# Nanobody recognition of isoprenyl transferase

Target, isoprenyl transferase: MPTETSESTQPTIDPKDLPSAQRPRHIAIIMDGNGRWAEAQGLPRIFGHRNGIRSVRAVVEEGCRIGLGQLTLYCFSSENWKRPQRELRFLFRLLRHFLIVERSELMEQNVRLTMIGRREGLPEDVLVEYDRTAAMTAGNSGMTLCLAVNYGARAEIAEAARRLARDAVAGVIDPGSVDEAAFSSYLSTAGMPDPDLLIRTAGEMRLSNYLLWQVSYAELHVTEVLWPDFRAEHLRRAVLDYARRPRKFGGLPGRSPTEGAV

Starting nanobody: QVQLVESGGGLVQAGGSLRLSCAASGLSLDINVNGWFRQAPGKEREFVAAINLLDDTYYADSVKGRFTISRDNSKNTQYLQMNSLKPEDTAVYYCAAGDSTRPRLIGGYDYWGQGTQVTVSS

Backbone model:
């Protein structure tokens, strides 16, 4: 059975009208399919990246509308450094462009901008514009927009382990007392809620070194839609799909929280 | 709102040079295809030059080797350097920007300047 079934007889509920317990608080997205989209149009691959900005704008707007707490977008993986230099230059032009042109809309929507990933190796003009937009939006209390730039989960975990080891040697922490919460406090996402829903576009069913620790309990939503074609309606569908899934509160699916957990 | 503003046109003797500028606001030239077109009196607007998202350049056969398109991303401005001008180059020159997949074709450009006159006297 496909995981996405047509619901021909039921009205579609607006996700903003769902009870808060049925809505994801934090959505993470792997934005895939830009190259495939461009190829299908007979276009160079970079046109897919350029057109994907419209989809980013659409999901940010819709995330705000439905009251999402955080949206995390996989903008540039640490593996992307292997791409041709001309493509890398264009990808960073796009990121810089987004940071500049979207800052007024982010302020209007009360969105707070943050970034995870390594700053080392990123162009200075991108970092300057990120810092400006992040500072401008730092006081905002609506949705958090988190950009994963030069990000790899395995490197993040290794760095967290290194920092933890240094703190243990320095006597800052007791190694015997380290638990999941303590370790999480060393990750780039310290202080952020874990994703409830991970969306991947373009039909691929894999994590691609994205938020490996943080997505441990996330529901997965894979759609065949290519990222440049992804719109508010697709985000709403993913949220409604999430809302229909059984919730576990330490027990079997379909059990009330007041029942005994097994 | 997007605006493209040409400058640098004027009267020049055959064999001379001019540099046209096109300053953009409301749109980043370095993530768009940028082009120059020209229209002589009584003729259709025709392709002159373009620069794409990867900085590849394109020229009409009539100007190849004489004209050079370039872009200064820090100033959000594109340029057309016109050397060895001929009376046949006399026209109103328009800058354009868009997401054109075929940079030689007028229909692929969404934004246009108002034009600047170039007159080449013999």
């Amino acid at each position: 059975m496909p995981t996405e079934t047509s619901e021909s007889t039921q009205p579609t509920i607006d996700p903003k009208d769902l009870p808060s317990a049925q809505r994801p608080r934090h959505i993470a997205i792997i934005m895939d399919g830009n190259g495939r989209w461009a190829e299908a149009q007979g276009l160079p691959r970079i046109f897919g990246h350029r057109n994907g900005i419209r989809s980013v704008r659409a999901v940010v707007e819709e995330g705000c509308r439905i009251g999402l707490g955080q949206l995390t977008l996989y903008c540039f993986s640490s593996e992307n450094w292997k791409r041709p230099q001309r493509e890398l230059r264009f990808l960073f032009r796009l990121l810089r462009h987004f940071l500049i042109v979207e800052r007024s809309e982010l302020m209007e929507q009360n969105v707070r901008l943050t970034m995870i990933g390594r700053r080392e190796g990123l162009p200075e003009d991108v970092l300057v514009e990120y810092d400006r937009t992040a500072a401008m939006t730092a006081g905002n209390s609506g949705m958090t927009l988190c950009l994963a730039v030069n990000y790899g989960a395995r490197a993040e975990i290794a760095e967290a382990a290194r920092r933890l080891a240094r703190d243990a040697v320095a006597g800052v922490i007791d190694p015997g007392s380290v638990d999941e919460a303590a370790f999480s406090s060393y990750l780039s996402t310290a202080g952020m809620p874990d994703p409830d829903l991970l969306i991947r576009t373009a039909g691929e069913m894999r994590l691609s070194n994205y938020l490996l620790w943080q997505v441990s309990y996330a529901e997965l939503h894979v759609t065949e839609v290519l990222w440049p074609d992804f719109r508010a309606e697709h985000l709403r569908r993913a949220v409604l799909d999430y809302a229909r899934r059984p919730r576990k509160f330490g027990g079997l699916p379909g059990r009330s929280p007041t029942e005994g957990a097994v | 709102q997007v605006q493209l503003v040409e400058s640098g046109g004027g009267l020049v003797q055959a064999g001379g040079s001019l540099r046209l500028s096109c300053a953009a606001s409301g749109l980043s030239l370095d993530i768009n295809v940028n082009g120059w077109f020209r229209q002589a009196p009584g003729k259709e607007r025709e392709f002159v030059a373009a620069i794409n998202l990867l900085d590849d350049t394109y020229y009409a056969d009539s100007v190849k080797g004489r004209f050079t398109i370039s872009r200064d991303n820090s100033k959000n401005t594109q340029y057309l350097q016109m050397n060895s001008l001929k009376p046949e180059d006399t026209a109103v020159y328009y800058c354009a920007a868009g997401d054109s997949t075929r940079p030689r074709l007028i229909g692929g450009y969404d934004y246009w300047g108002q034009g600047t006159q170039v007159t080449v006297s013999s």

All structures, gains, losses and neutral effects described here are computed, not measured.

## The CDR2 leucines and CDR1

The candidate bearing L53Y+L54I is predicted to underperform the starting sequence, which remains the parent sequence. Binder L53 lies against target I46, F47, R50 and F90, and binder L54 against target I46 and R86. Tyrosine may be too bulky here, but the candidate has no reliable pose to show it.

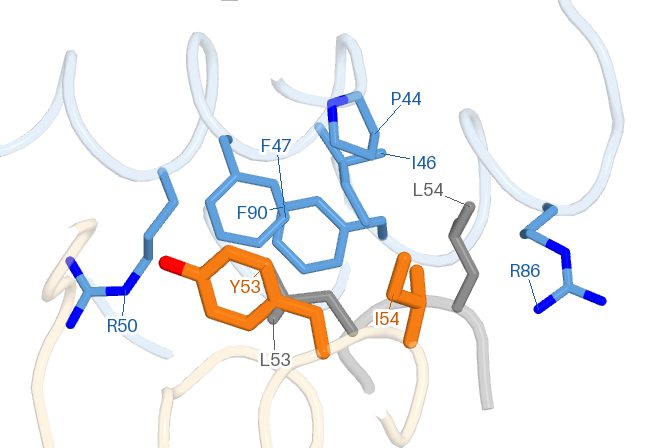
L53Y+L54I near target I46, F47, R86 and F90, with old side chains gray, new ones orange and target residues blue. Here and below, any dashes link polar atoms that lie close in one sampled model; the discussion ignores those that don't recur across predictions.

Predicted binding for D30G+L54F is about unchanged, and neither mutation is kept. Binder G30 replaces packing against target R93 with a backbone hydrogen bond, while F54 reaches target P44 but loses a backbone bond to target R86. Binder I31 and T101 also lose touch with target R93 and L43, respectively, so gains and losses may cancel.

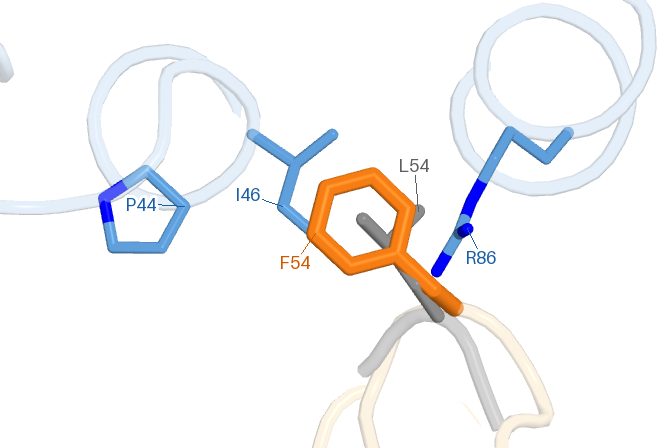
L54F beside target P44, I46 and R86.

The computed effect of I31V+S100F is strongly unfavorable. In the parent sequence, I31 nestles against target F90, R93, L94 and H97, whereas S100 only grazes target F47. Valine may underfill the first site or phenylalanine crowd the second; the candidate's placement is uncertain.

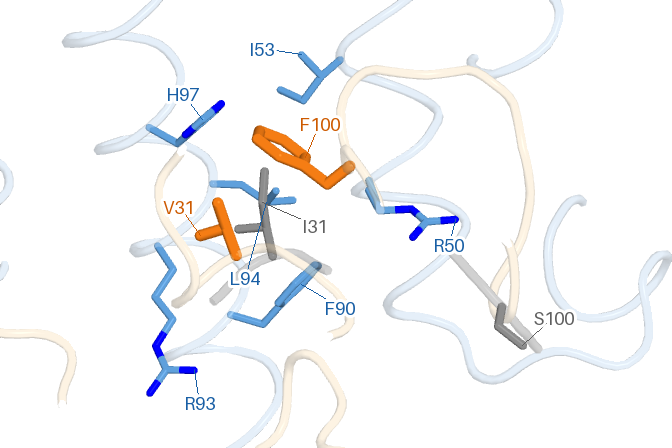
I31V+S100F with target R50, F90, R93, L94 and H97.

## Polar contacts and the CDR3 edge

Candidate D56T+T101N shows a loss in predicted affinity. It removes the charge that pairs binder D56 with target R86 and replaces the threonine resting on target L43. The missing salt bridge is a plausible cause, though no dependable pose emerges.

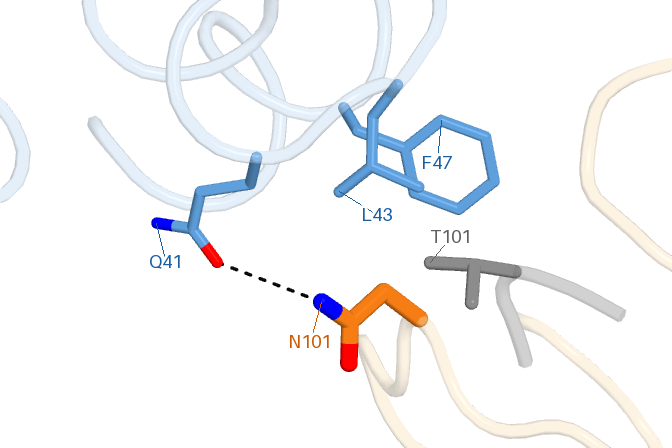
T101N near target Q41, L43 and F47.

The binder bearing S28T+T101D is predicted to outperform the parent sequence and takes its place. Binder T28 keeps the hydrogen bond to target H97 and adds packing, as threonine's extra methyl group allows. Binder D101 extends its contact from target L43 to P44 and F47. Either mutation could supply the gain.

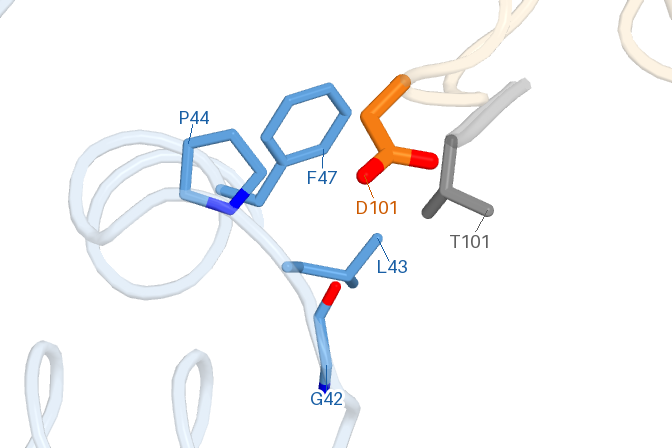
T101D beside target G42, L43, P44 and F47.

Modelled binding falls sharply with D30P+L54M. The parent sequence sets D30 against target R93 and L54 against target I46 and R86. Proline may distort CDR1, or flexible methionine may fit less well, but the new contacts cannot be assigned with confidence.

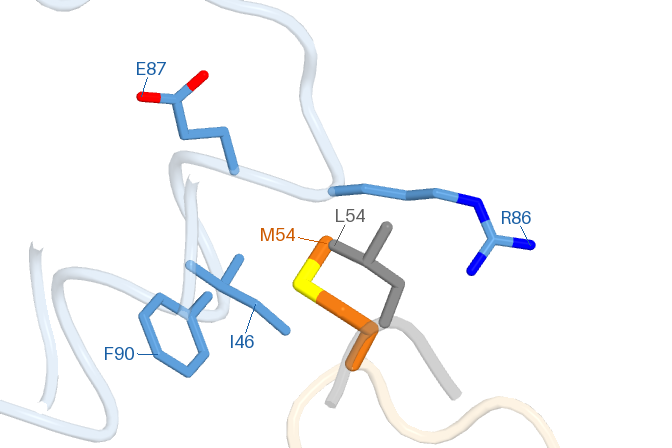
L54M near target I46, R86, E87 and F90.

The predicted effect of D30G+D99S is favorable, and both mutations join the parent sequence. Binder G30 again bonds through its backbone to target R93, which now touches framework N73 instead of binder I31. Target R50 exchanges its salt bridge with binder D99 for a backbone hydrogen bond with S99, and loses its bond to binder N32. That charge pair appears dispensable, although neither mutation is tested alone.

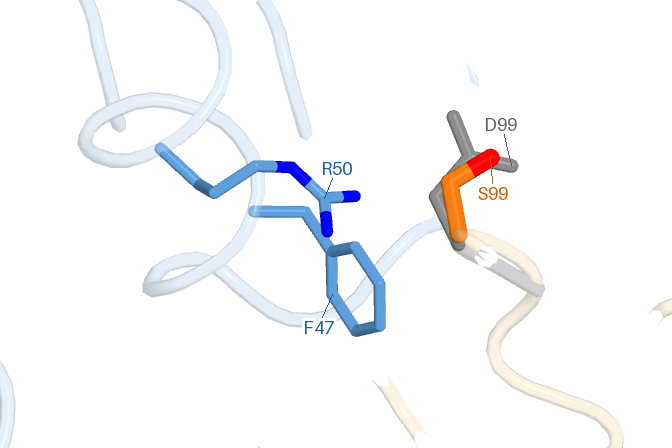
D99S beside target F47 and R50.

## Packing against the target helices

Candidate I31M+L53V suffers a large loss in computed affinity. Binder M31 retains its partners and adds target R93, while V53 still meets target I46, F47 and F90. The contacts do not explain the loss; side-chain shape may matter more than the residues reached.

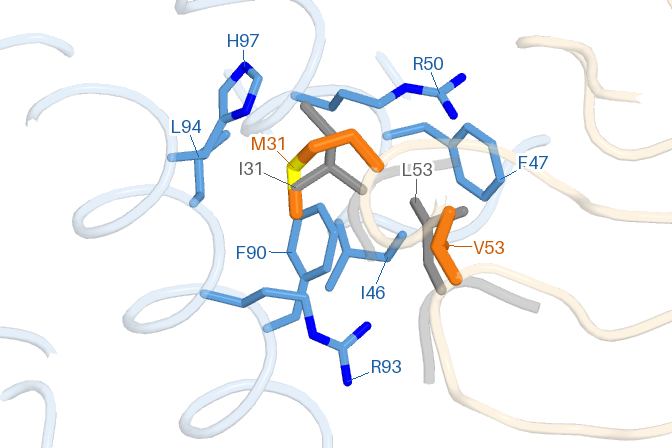
I31M+L53V among target I46, F47, F90, R93 and L94.

The binder bearing L53W+L54V is expected to fall far short of the parent sequence. The two leucines together cover target I46, F47, R86, E87 and F90, and their replacements yield no trustworthy pose. Larger and smaller residues at binder position 53 both accompany losses, suggesting a close fit to leucine, though always alongside another mutation.

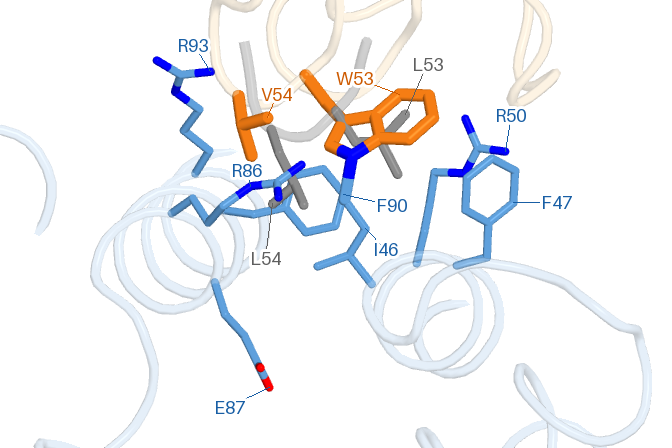
L53W+L54V with target I46, F47, R86, E87 and F90.

Predicted binding drops steeply with T28M+G30D. Binder M28 still touches target H97 but loses the hydrogen bond. Binder D30 keeps the backbone bond to target R93 and packs against it, while framework N73 loses that contact. The missing hydroxyl, the restored side chain or both may be responsible.

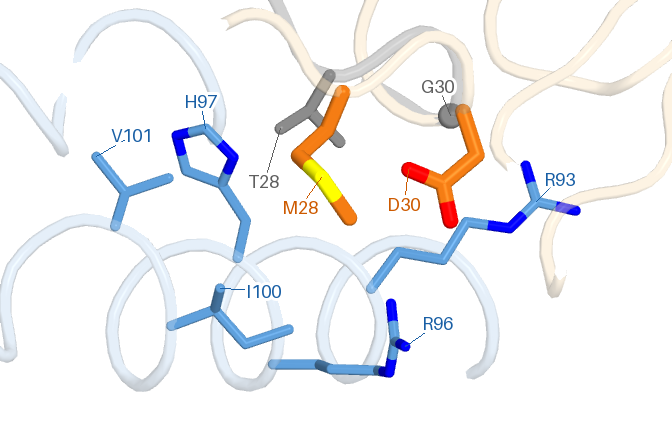
T28M+G30D near target R93, R96 and H97.

The modelled effect of L54I+S100D is unfavorable. Binder I54 holds target I46 and R86 but no longer reaches E87, perhaps because isoleucine branches closer to the backbone. Binder D100, like serine, only brushes target F47. A new contact between binder L53 and target R50 apparently does not compensate.

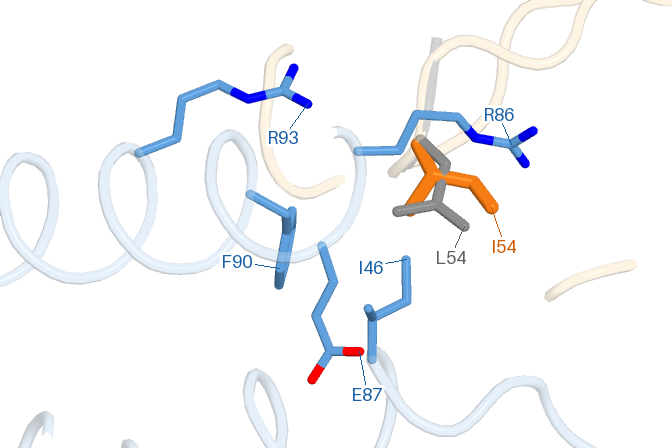
L54I beside target I46, R86, E87 and F90.

## In and around the contact loops

Candidate N52D+L105S gains predicted affinity and becomes the parent sequence. Neither position touches the target consistently, before or after, so contacts offer no explanation. Added negative charge might suit this arginine-rich surface, or the loops might settle differently.

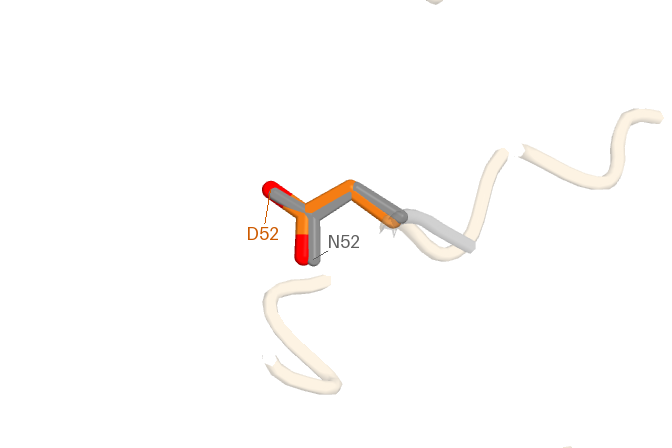
N52D, with no target residue close enough to be drawn.

The binder bearing T28I+I31S is predicted to underperform the parent sequence by a wide margin. Binder I28 lacks the hydroxyl that bonds to target H97, and S31 gives up the nonpolar bulk that meets target F90 and L94. Both could weaken the hold of CDR1, though the pose is unresolved.

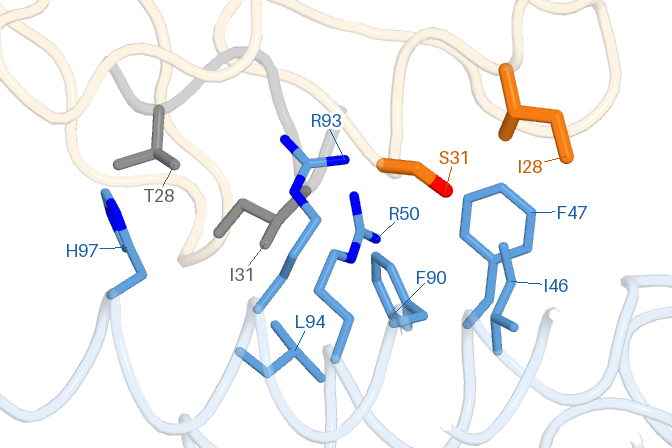
T28I+I31S with target F90, R93, L94 and H97.

Computed binding decreases with D56Q+D101V. Neutral Q56 loses the salt bridge to target R86 and finds no lasting partner, while V101 keeps target L43 and F47 but loses P44. As with D56T+T101N, the result is consistent with a useful charge at binder position 56, without isolating it.

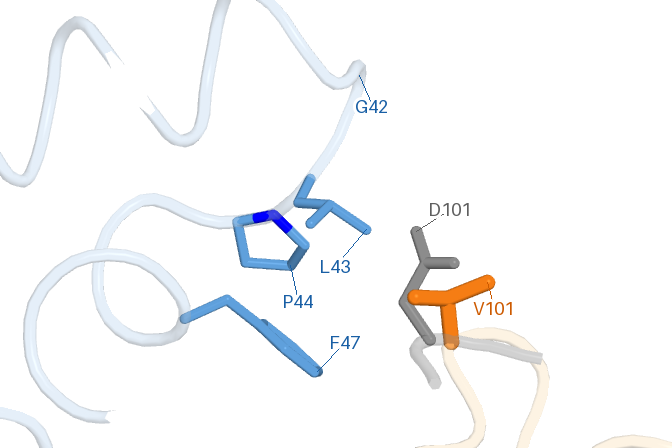
D101V beside target G42, L43, P44 and F47.

The predicted effect of L54I+D56F is strongly unfavorable. Both original residues engage target R86, L54 through packing and D56 through charge. Reshaping one and neutralizing the other may undermine this site, but the candidate cannot be placed reliably.

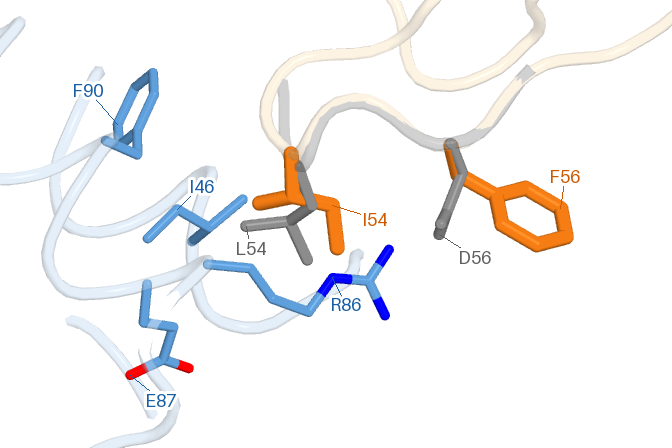
L54I+D56F laid onto the parent sequence's pose, near target I46, R86, E87 and F90.

## The assembled interface

The best design carries S28T+D30G+N52D+D99S+T101D+L105S. It is predicted to bind far better than the starting nanobody, with a confidently modelled interface.

Final sequence: QVQLVESGGGLVQAGGSLRLSCAASGLTLGINVNGWFRQAPGKEREFVAAIDLLDDTYYADSVKGRFTISRDNSKNTQYLQMNSLKPEDTAVYYCAAGSSDRPRSIGGYDYWGQGTQVTVSS

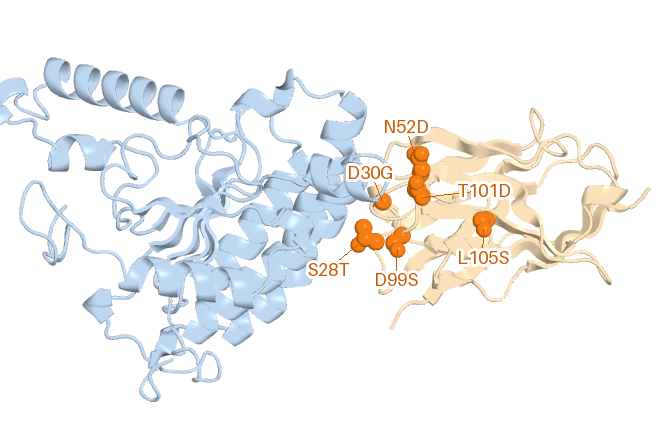
The final complex, with the target pale blue, the binder pale orange and side chains that differ from the start as orange spheres.

The predictions favor an aliphatic core of specific shape: binder I31 against target F90, R93, L94 and H97, binder L53 against target I46, F47 and F90, and binder L54 against target I46, R86 and E87. Aspartates at binder positions 55 and 56 complement it, the first pairing with target R89 and R93, the second with target R86.

Around this core, the models prefer small residues. Binder T28 offers a hydroxyl and packing to target H97, G30 and S99 make backbone hydrogen bonds with target R93 and R50, and D101 covers target L43, P44 and F47. Binder D52 and S105 are favored as a pair despite making no steady contact.

Because every mutation comes with a partner, these preferences remain inferences. The predictions argue against resizing binder I31 or L53, removing the hydroxyl at 28 or the charge at 56, and placing proline at 30. At binder position 54 they favor keeping leucine: phenylalanine appears in a neutral candidate, whereas isoleucine, valine and methionine appear only in candidates predicted to bind more weakly.